# Reading a nanobody interface with acyl carrier protein

Target, acyl carrier protein from Liberibacter africanus: MSNTGDNSSQNKMSAGHAADSFTEEYITQTVYDITQSHLGKLKNVEVTKSSRFIEDLGADSLDTVELVMNFEEEFEIDISEDNAKSILTIGDAIDFIKKACEEKREKSGEIAEEIVEK

Starting binder, a 116-residue nanobody: QVQLVESGGGLVQPGGRLRLSCAASGFTFRFYNMQWYRQSPGTERELVAAIYGHGGRKDYGDSVKGRFTISRDNAKTTVYLEMNSLKPEDTATYYCSAKNFDDTYWGRGTQVTVSS

Backbone model:
Amino acid sequence: MSNTGDNSSQNKMSAGHAADSFTEEYITQTVYDITQSHLGKLKNVEVTKSSRFIEDLGADSLDTVELVMNFEEEFEIDISEDNAKSILTIGDAIDFIKKACEEKREKSGEIAEEIVEK
Amino acid sequence: QVQLVESGGGLVQPGGRLRLSCAASGFTFRFYNMQWYRQSPGTERELVAAIYGHGGRKDYGDSVKGRFTISRDNAKTTVYLEMNSLKPEDTATYYCSAKNFDDTYWGRGTQVTVSS
């Protein structure tokens, strides 16, 4: 019997690993928070889903690389170079991360099913 | 309901120090960037300091850099502004603000007066 607490994860993964680890609200607020923390310099700049990282929020090429790295680390996903090129706005980032997290969740479900058969 | 309640303002002599506190409730504190603004009569409200929810980054207005320190305590849902080497030009109403992607909230303000 495991002594790591009463999580319901089959492999002692976090309780949030199931189907809904990252809600859209969590993704939205976290993308915003990471972006603001990284770019800083605040002002009363309004940020919306249509805000462009470079043109509206003042990111340079180093900033965009670092933002993508922060998103990958926080959400435990991979963002290919081609996909990163498509992430131009806050909304783009949210949409990509949401889709990537859904795909990761589906793969985790398939793996858990296979393990349980044994 | 959201509340931001500032405290710690007062009258202090030049060169003195004060510590402002802003107790927050009614929202998920860690998702909010916290800010202090100030405003003197006849002027526009100016950003004094900001502390971000992620990573703990801090930003300061040029006129206070090196003299003021912002900090936050997520367990107490409170943000602080430590003000040192106060000058008459720091006299203002200081406002706490909380901002995330969807919402901005403001406190009612606390007065700081620096005068001999």

Positions are numbered sequentially along each chain, without an antibody numbering scheme. Every structure and outcome here came from computation, and none was checked by experiment.

The site was a helical stretch of the target, from Tyr26 to His38, and the loop after it. The binder's CDR2 lay along target Asp33 and Ser37. Its CDR1 residue Phe31 and CDR3 residues Asn100, Phe101 and Asp102 gathered around target Gln29, while its framework reached target Leu42 and Asn44. Each variant was built on the baseline, the best design up to that point, and compared with it.

## CDR1 and CDR2 along the target helix

Set against the baseline, the variant with F31L, G53R and R57Q had inferior predicted binding. Binder Phe31 had rested on target Tyr26 and Gln29, the Gly53 backbone had hydrogen-bonded to target Asp33, and Arg57 had bonded to the backbone of target Ser37 and His38. The variant could not be placed reliably, so its new contacts were unknown and no single swap could be blamed.

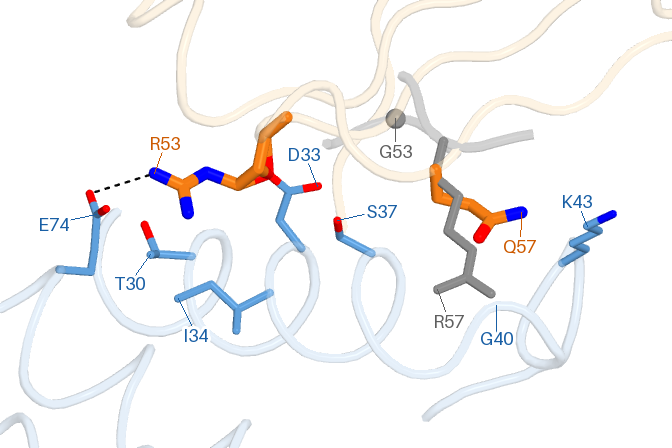
R57Q and G53R near target Asp33, Ile34 and Ser37, with old side chains gray, new ones orange and target residues blue. Throughout, dashed lines are the polar contacts of just the one model drawn; some don't hold up in repeat predictions, and the text doesn't count them.

For R30A with N33W, the computed result was a loss in binding. Binder Arg30 had only grazed target Tyr26 and Asp33, and binder Asn33 had grazed target Tyr32, Asp33 and Gln36. No dependable complex emerged. Tryptophan may have been too large for the gap, although the other swap could also have mattered.

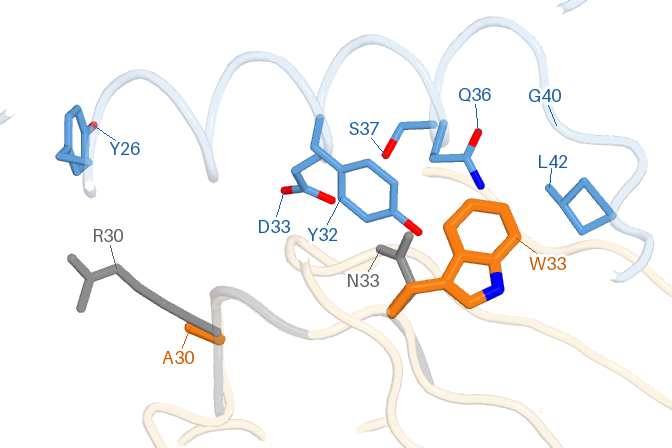
N33W and R30A laid onto the earlier pose, near target Tyr26, Tyr32, Asp33 and Gln36.

Once N33I, H54Y and R57K were made, the modelled interaction was greatly strengthened. Binder Ile33 nestled against target Tyr32, Gln36 and Leu42, where asparagine had made little contact. Binder Tyr54 kept histidine's backbone bond to target Asp33 and its contact with Ile34, lost the bond to Ser37, and reached Asn70 and Glu74. Binder Lys57 retained the bond to the target Ser37 backbone but gave up His38 and Gly40. A branched hydrocarbon and a longer ring plausibly covered more surface, though their contributions could not be separated. All three swaps entered the baseline.

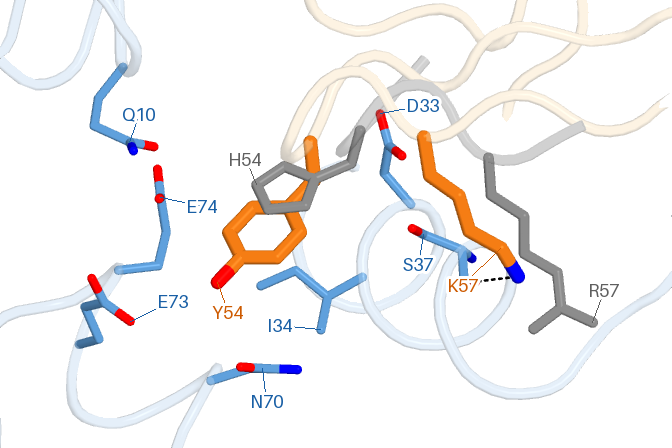
H54Y and R57K near target Asp33, Ile34, Ser37, Asn70 and Glu74.

The Q35R variant looked like a large step backward in predicted binding. Binder Gln35 had lain against target Leu42, and with arginine there the binding arrangement became uncertain. A longer, charged side chain probably fitted poorly beside that hydrophobic residue.

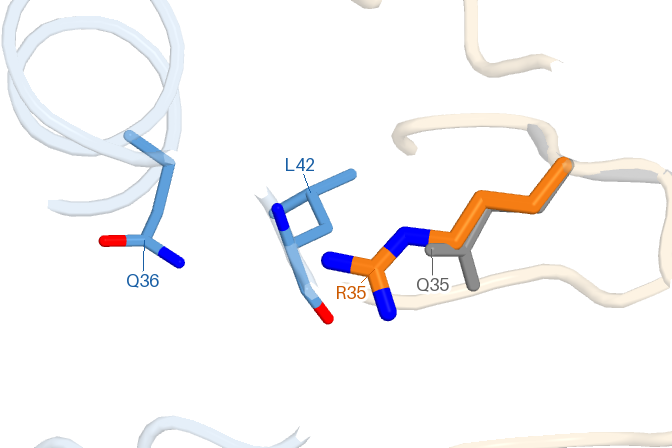
Q35R laid onto the earlier pose, beside target Gln36 and Leu42.

## The loops around target Gln29 and Ser37

When R30M and N100M were introduced, predicted binding weakened sharply. Binder Arg30 had been peripheral, but Asn100 had both touched and hydrogen-bonded to target Gln29. Methionine lacks the amide that made this bond, a possible reason why no reliable placement was found.

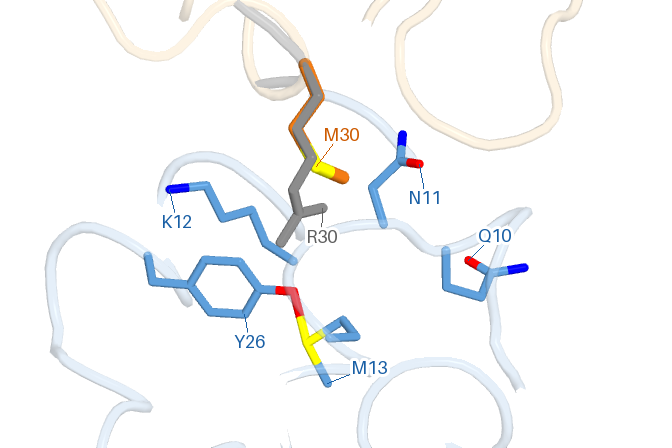
R30M laid onto the earlier pose, near target Gln10, Met13 and Tyr26.

With R30Y and Y52L, the binder's modelled hold was much weaker. The ring of binder Tyr52 had spanned target Gln36, Ser37 and Leu42, a surface that leucine might cover less well. However, the new complex was too uncertain to read, and the effect of losing binder Arg30 remained unresolved.

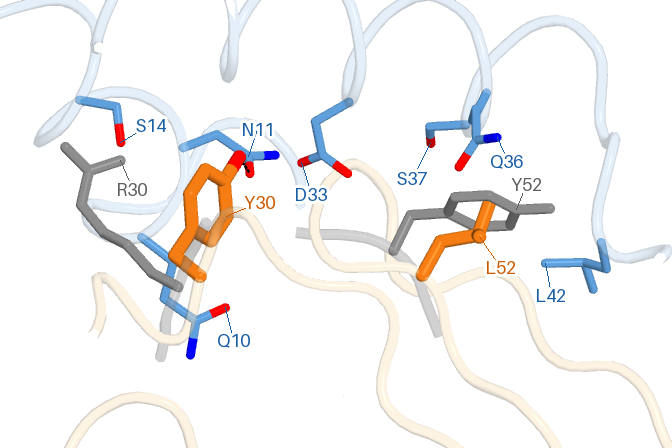
Y52L and R30Y with target Asp33, Gln36, Ser37 and Leu42.

The variant carrying G53N, K57G and F101Y was predicted to bind far less well than the baseline. Binder Asn53 preserved the backbone bond to target Asp33, whereas Gly57 lost lysine's bond to target Ser37. Binder Phe101 had sat among target Thr28, Tyr32, Val47, Thr48 and Lys49. Tyrosine kept most of these neighbours and hydrogen-bonded to the Lys49 backbone, but the binder shifted. The added bond evidently did not offset the combined changes.

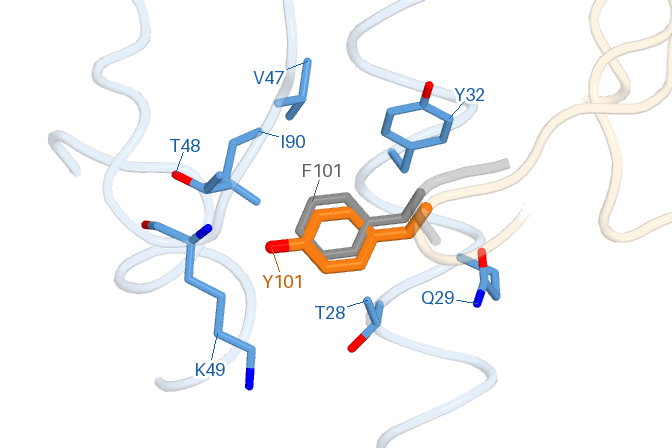
F101Y among target Thr28, Tyr32, Val47, Thr48 and Lys49.

For Y54W with K99Y, the prediction was a large loss in binding. Binder Tyr54 had lain across target Ile34, Asn70 and Glu74, while Lys99 had only brushed target Tyr32. Either bulkier ring could have crowded the interface, but there was no trustworthy structure to settle the matter.

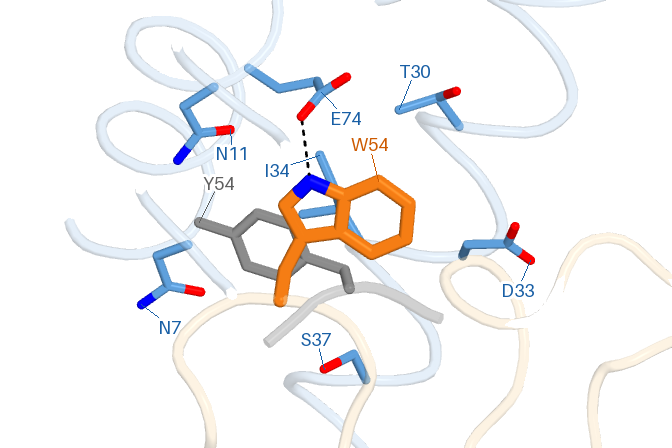
Y54W near target Asp33, Ile34, Ser37 and Glu74.

After K58T, the computed interaction was essentially preserved. Neither lysine nor threonine at this binder position made lasting contact with the target, consistent with the small effect. The baseline kept its lysine.

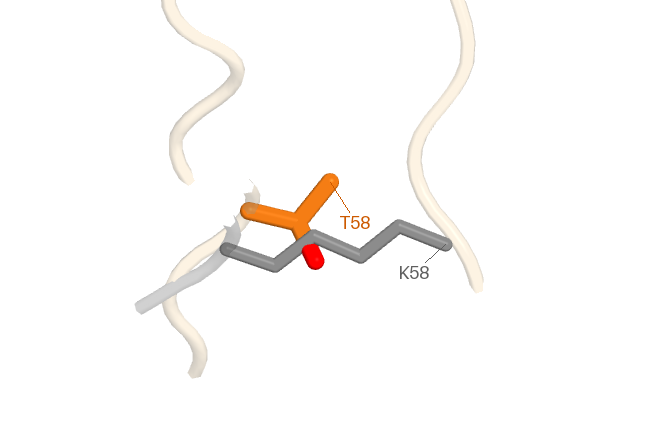
K58T, with no target residue close enough to be drawn.

The combination of F31V, Y54W and F101Y looked like a major setback for predicted binding. The binder moved, and Val31 added contact and a backbone bond with target Gln29. Binder Arg30 gained a bond to target Tyr26, and the binder's own Tyr32 met target Gln29. Binder Trp54 gained a backbone bond to target Ser37 but lost Glu74. Meanwhile, binder Tyr101 left target Val47, Thr48 and Lys49, and binder Asn100 and Asp102 lost their bonds to target Gln29. The weakened CDR3 footing probably outweighed the new contacts.

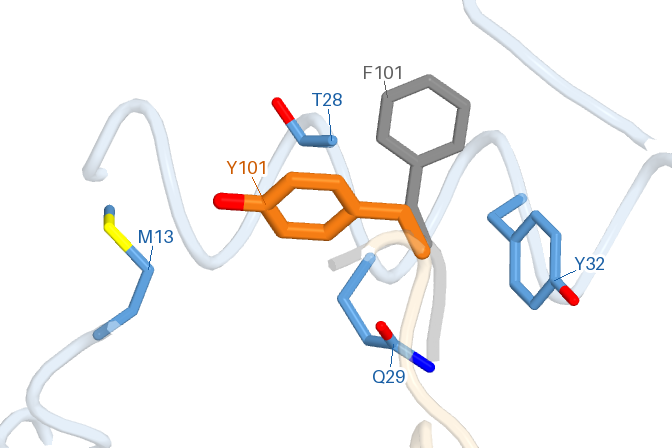
F101Y near target Thr28, Gln29 and Tyr32, with the old binder laid onto the new pose.

## The CDR2 turn and the CDR3 contacts

When G53N and K58T were introduced together, predicted binding improved. Binder Asn53 made the same backbone bond to target Asp33 as glycine, and Thr58 stayed away from the target. Since K58T alone had been neutral, asparagine was the likelier cause. The contacts did not explain the gain, though asparagine may have steadied the turn. Both swaps were carried forward.

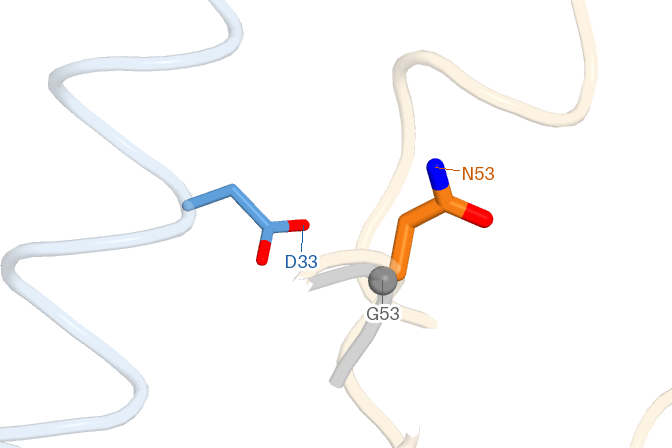
G53N beside target Asp33.

With F101Y alone, the binder's predicted hold was far weaker. Binder Phe101, now also touching target Ile90, had occupied a largely nonpolar pocket, and the tyrosine variant had no well-defined placement. The only chemical difference was a hydroxyl, which probably cost too much to fit or bury there. This swap may also have hurt both earlier variants that contained it.

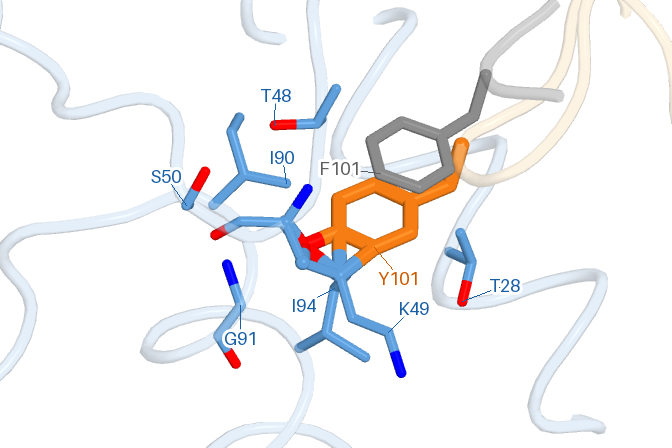
F101Y near target Thr28, Thr48, Lys49 and Ile90.

Compared with the baseline, N100L was far inferior in computed binding. Binder Asn100 had hydrogen-bonded to target Gln29, which a leucine side chain cannot do, and the complex became uncertain. Together with the methionine variant, this suggested that a compact amide suited the position, whether by meeting the target or by shaping CDR3.

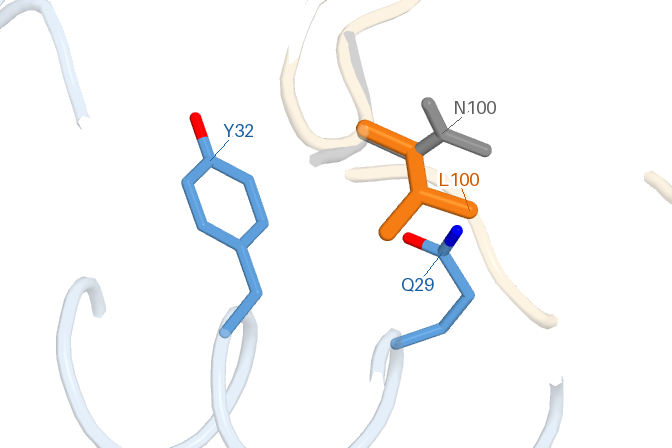
N100L laid onto the earlier pose, beside target Gln29 and Tyr32.

For F31Y, D59I and K99F, the modelled result was a steep loss in binding. Binder Phe31 had contacted target Glu25, Tyr26 and Gln29, Asp59 had met target Leu42, and Lys99 had skimmed target Tyr32. No credible structure showed what replaced these contacts. Both aromatic swaps at binder position 99 had now fared badly, but always alongside other changes.

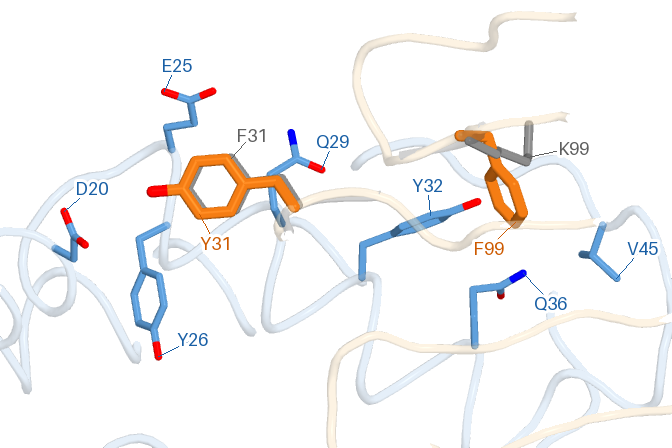
K99F and F31Y laid onto the earlier pose, near target Glu25, Tyr26, Gln29 and Tyr32.

Once F31L and K57G were made, the predicted interaction stayed about the same. Binder Leu31 covered target Glu25, Tyr26 and Gln29 as phenylalanine had, while Gly57 gave up the bond to target Ser37 and scarcely reached it. Unless the effects cancelled, neither the ring nor that bond was essential. The baseline was unchanged.

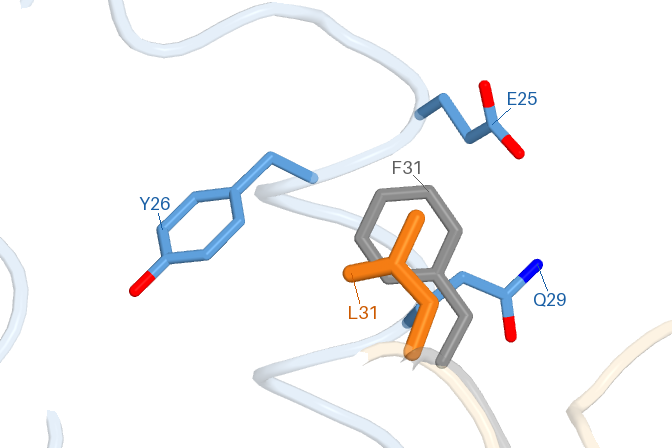
F31L against target Glu25, Tyr26 and Gln29.

The variant with N53R, Y54Q and F101Q looked much worse in predicted binding and could not be positioned with confidence. Binder Asn53 and Tyr54 had both bonded to target Asp33 through their backbones, and Phe101 had filled the pocket by target Tyr32 and Ile90. Replacing both rings with polar glutamine plausibly removed much of the hydrophobic contact, although arginine could also have disturbed the turn.

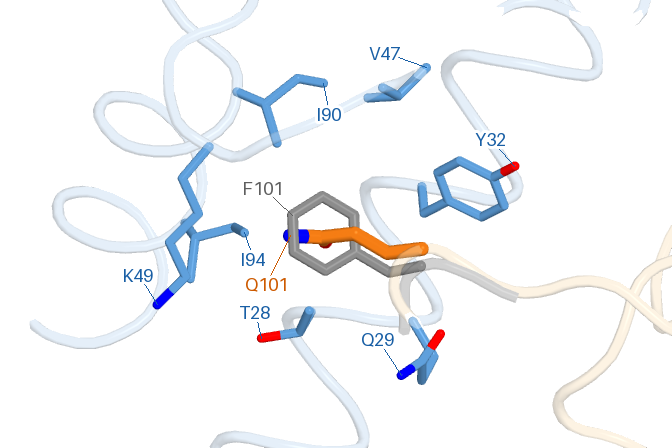
F101Q laid onto the earlier pose, among target Thr28, Tyr32, Val47 and Ile90.

## The edges of CDR2 and CDR3

When G55K was introduced, predicted binding improved. Binder Gly55 had made no persistent contact, whereas lysine formed a salt bridge with target Glu73. Its long, positively charged side chain could reach this acidic residue, which likely explained the gain. The swap joined the baseline.

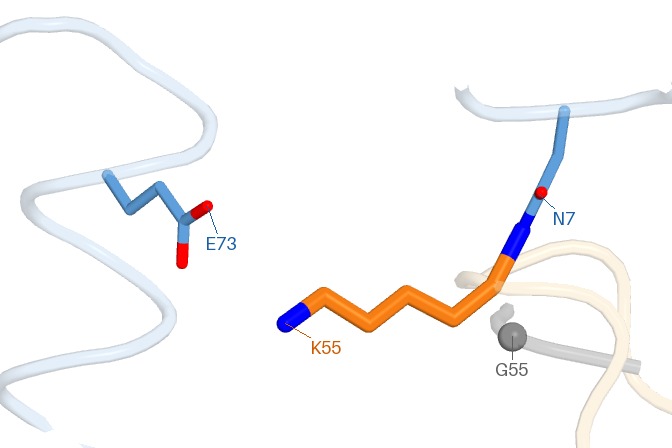
G55K with target Asn7 and Glu73.

With N100T and F101P, the binder's computed hold was much weaker. Binder Thr100 hardly reached target Gln29, against which asparagine had rested. Binder Pro101 touched target Thr28, Gln29 and Tyr32 but lost Val47, Thr48, Lys49 and Ile90, along with the backbone bond to Gln29. Proline has neither phenylalanine's reach nor a backbone NH. The binder shifted, and although its Ile33 gained contact with target Asp33, its Tyr52 and Asp102 lost bonds to target Gln36 and Gln29, respectively.

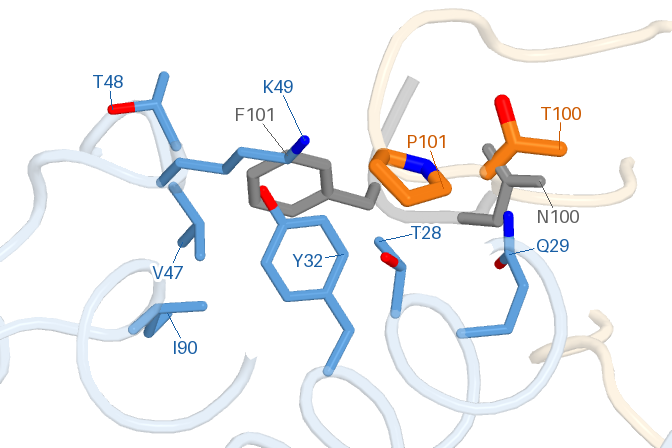
F101P and N100T near target Thr28, Gln29, Tyr32, Val47 and Ile90.

Set against the baseline, A50W with D59Q had far poorer predicted binding. Binder Ala50 had lightly touched target Leu42, and Asp59 had by then settled against target Gly40. Tryptophan may have crowded this target loop, but without a reliable structure the two swaps could not be told apart.

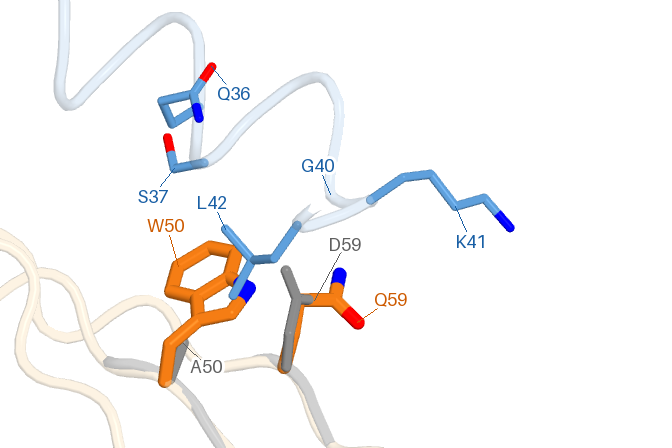
D59Q and A50W laid onto the earlier pose, near target Gly40, Lys41 and Leu42.

## The whole interface

The best design carried N33I, G53N, H54Y, G55K, R57K and K58T. Its interface was modelled with confidence, and its predicted binding was far better than that of the starting nanobody.

Final sequence: QVQLVESGGGLVQPGGRLRLSCAASGFTFRFYIMQWYRQSPGTERELVAAIYNYKGKTDYGDSVKGRFTISRDNAKTTVYLEMNSLKPEDTATYYCSAKNFDDTYWGRGTQVTVSS

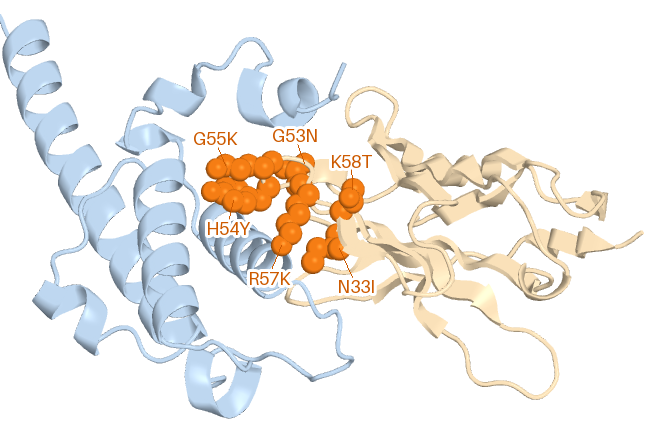
The final complex, with the target pale blue, the binder pale orange and side chains that differ from the start shown as orange spheres.

In CDR3, the predictions favored phenylalanine at binder position 101, filling the target pocket formed by Thr28, Tyr32, Val47, Thr48, Lys49 and Ile90. Polar binder residues Asn100 and Asp102 met target Gln29 beside it. In CDR1, they favored hydrophobic side chains: phenylalanine or leucine at 31 against target Tyr26, and isoleucine at 33 against target Tyr32 and Gln36.

In CDR2, the favored binder residues were Tyr52 over target Gln36, Ser37 and Leu42, Asn53 and Tyr54 with their backbones bonded to target Asp33, and Lys55 paired with target Glu73. The Tyr54 ring also covered target Ile34, Asn70 and Glu74. Binder positions 57 and 58 appeared more tolerant.

The predictions argued most directly against a hydroxyl on the binder's ring at 101, leucine at 100 and arginine at 35. With less certainty, because those swaps came in combinations, they also disfavored tryptophan at 33, 50 or 54, arginine at 53, aromatics at 99 and replacement of Arg30.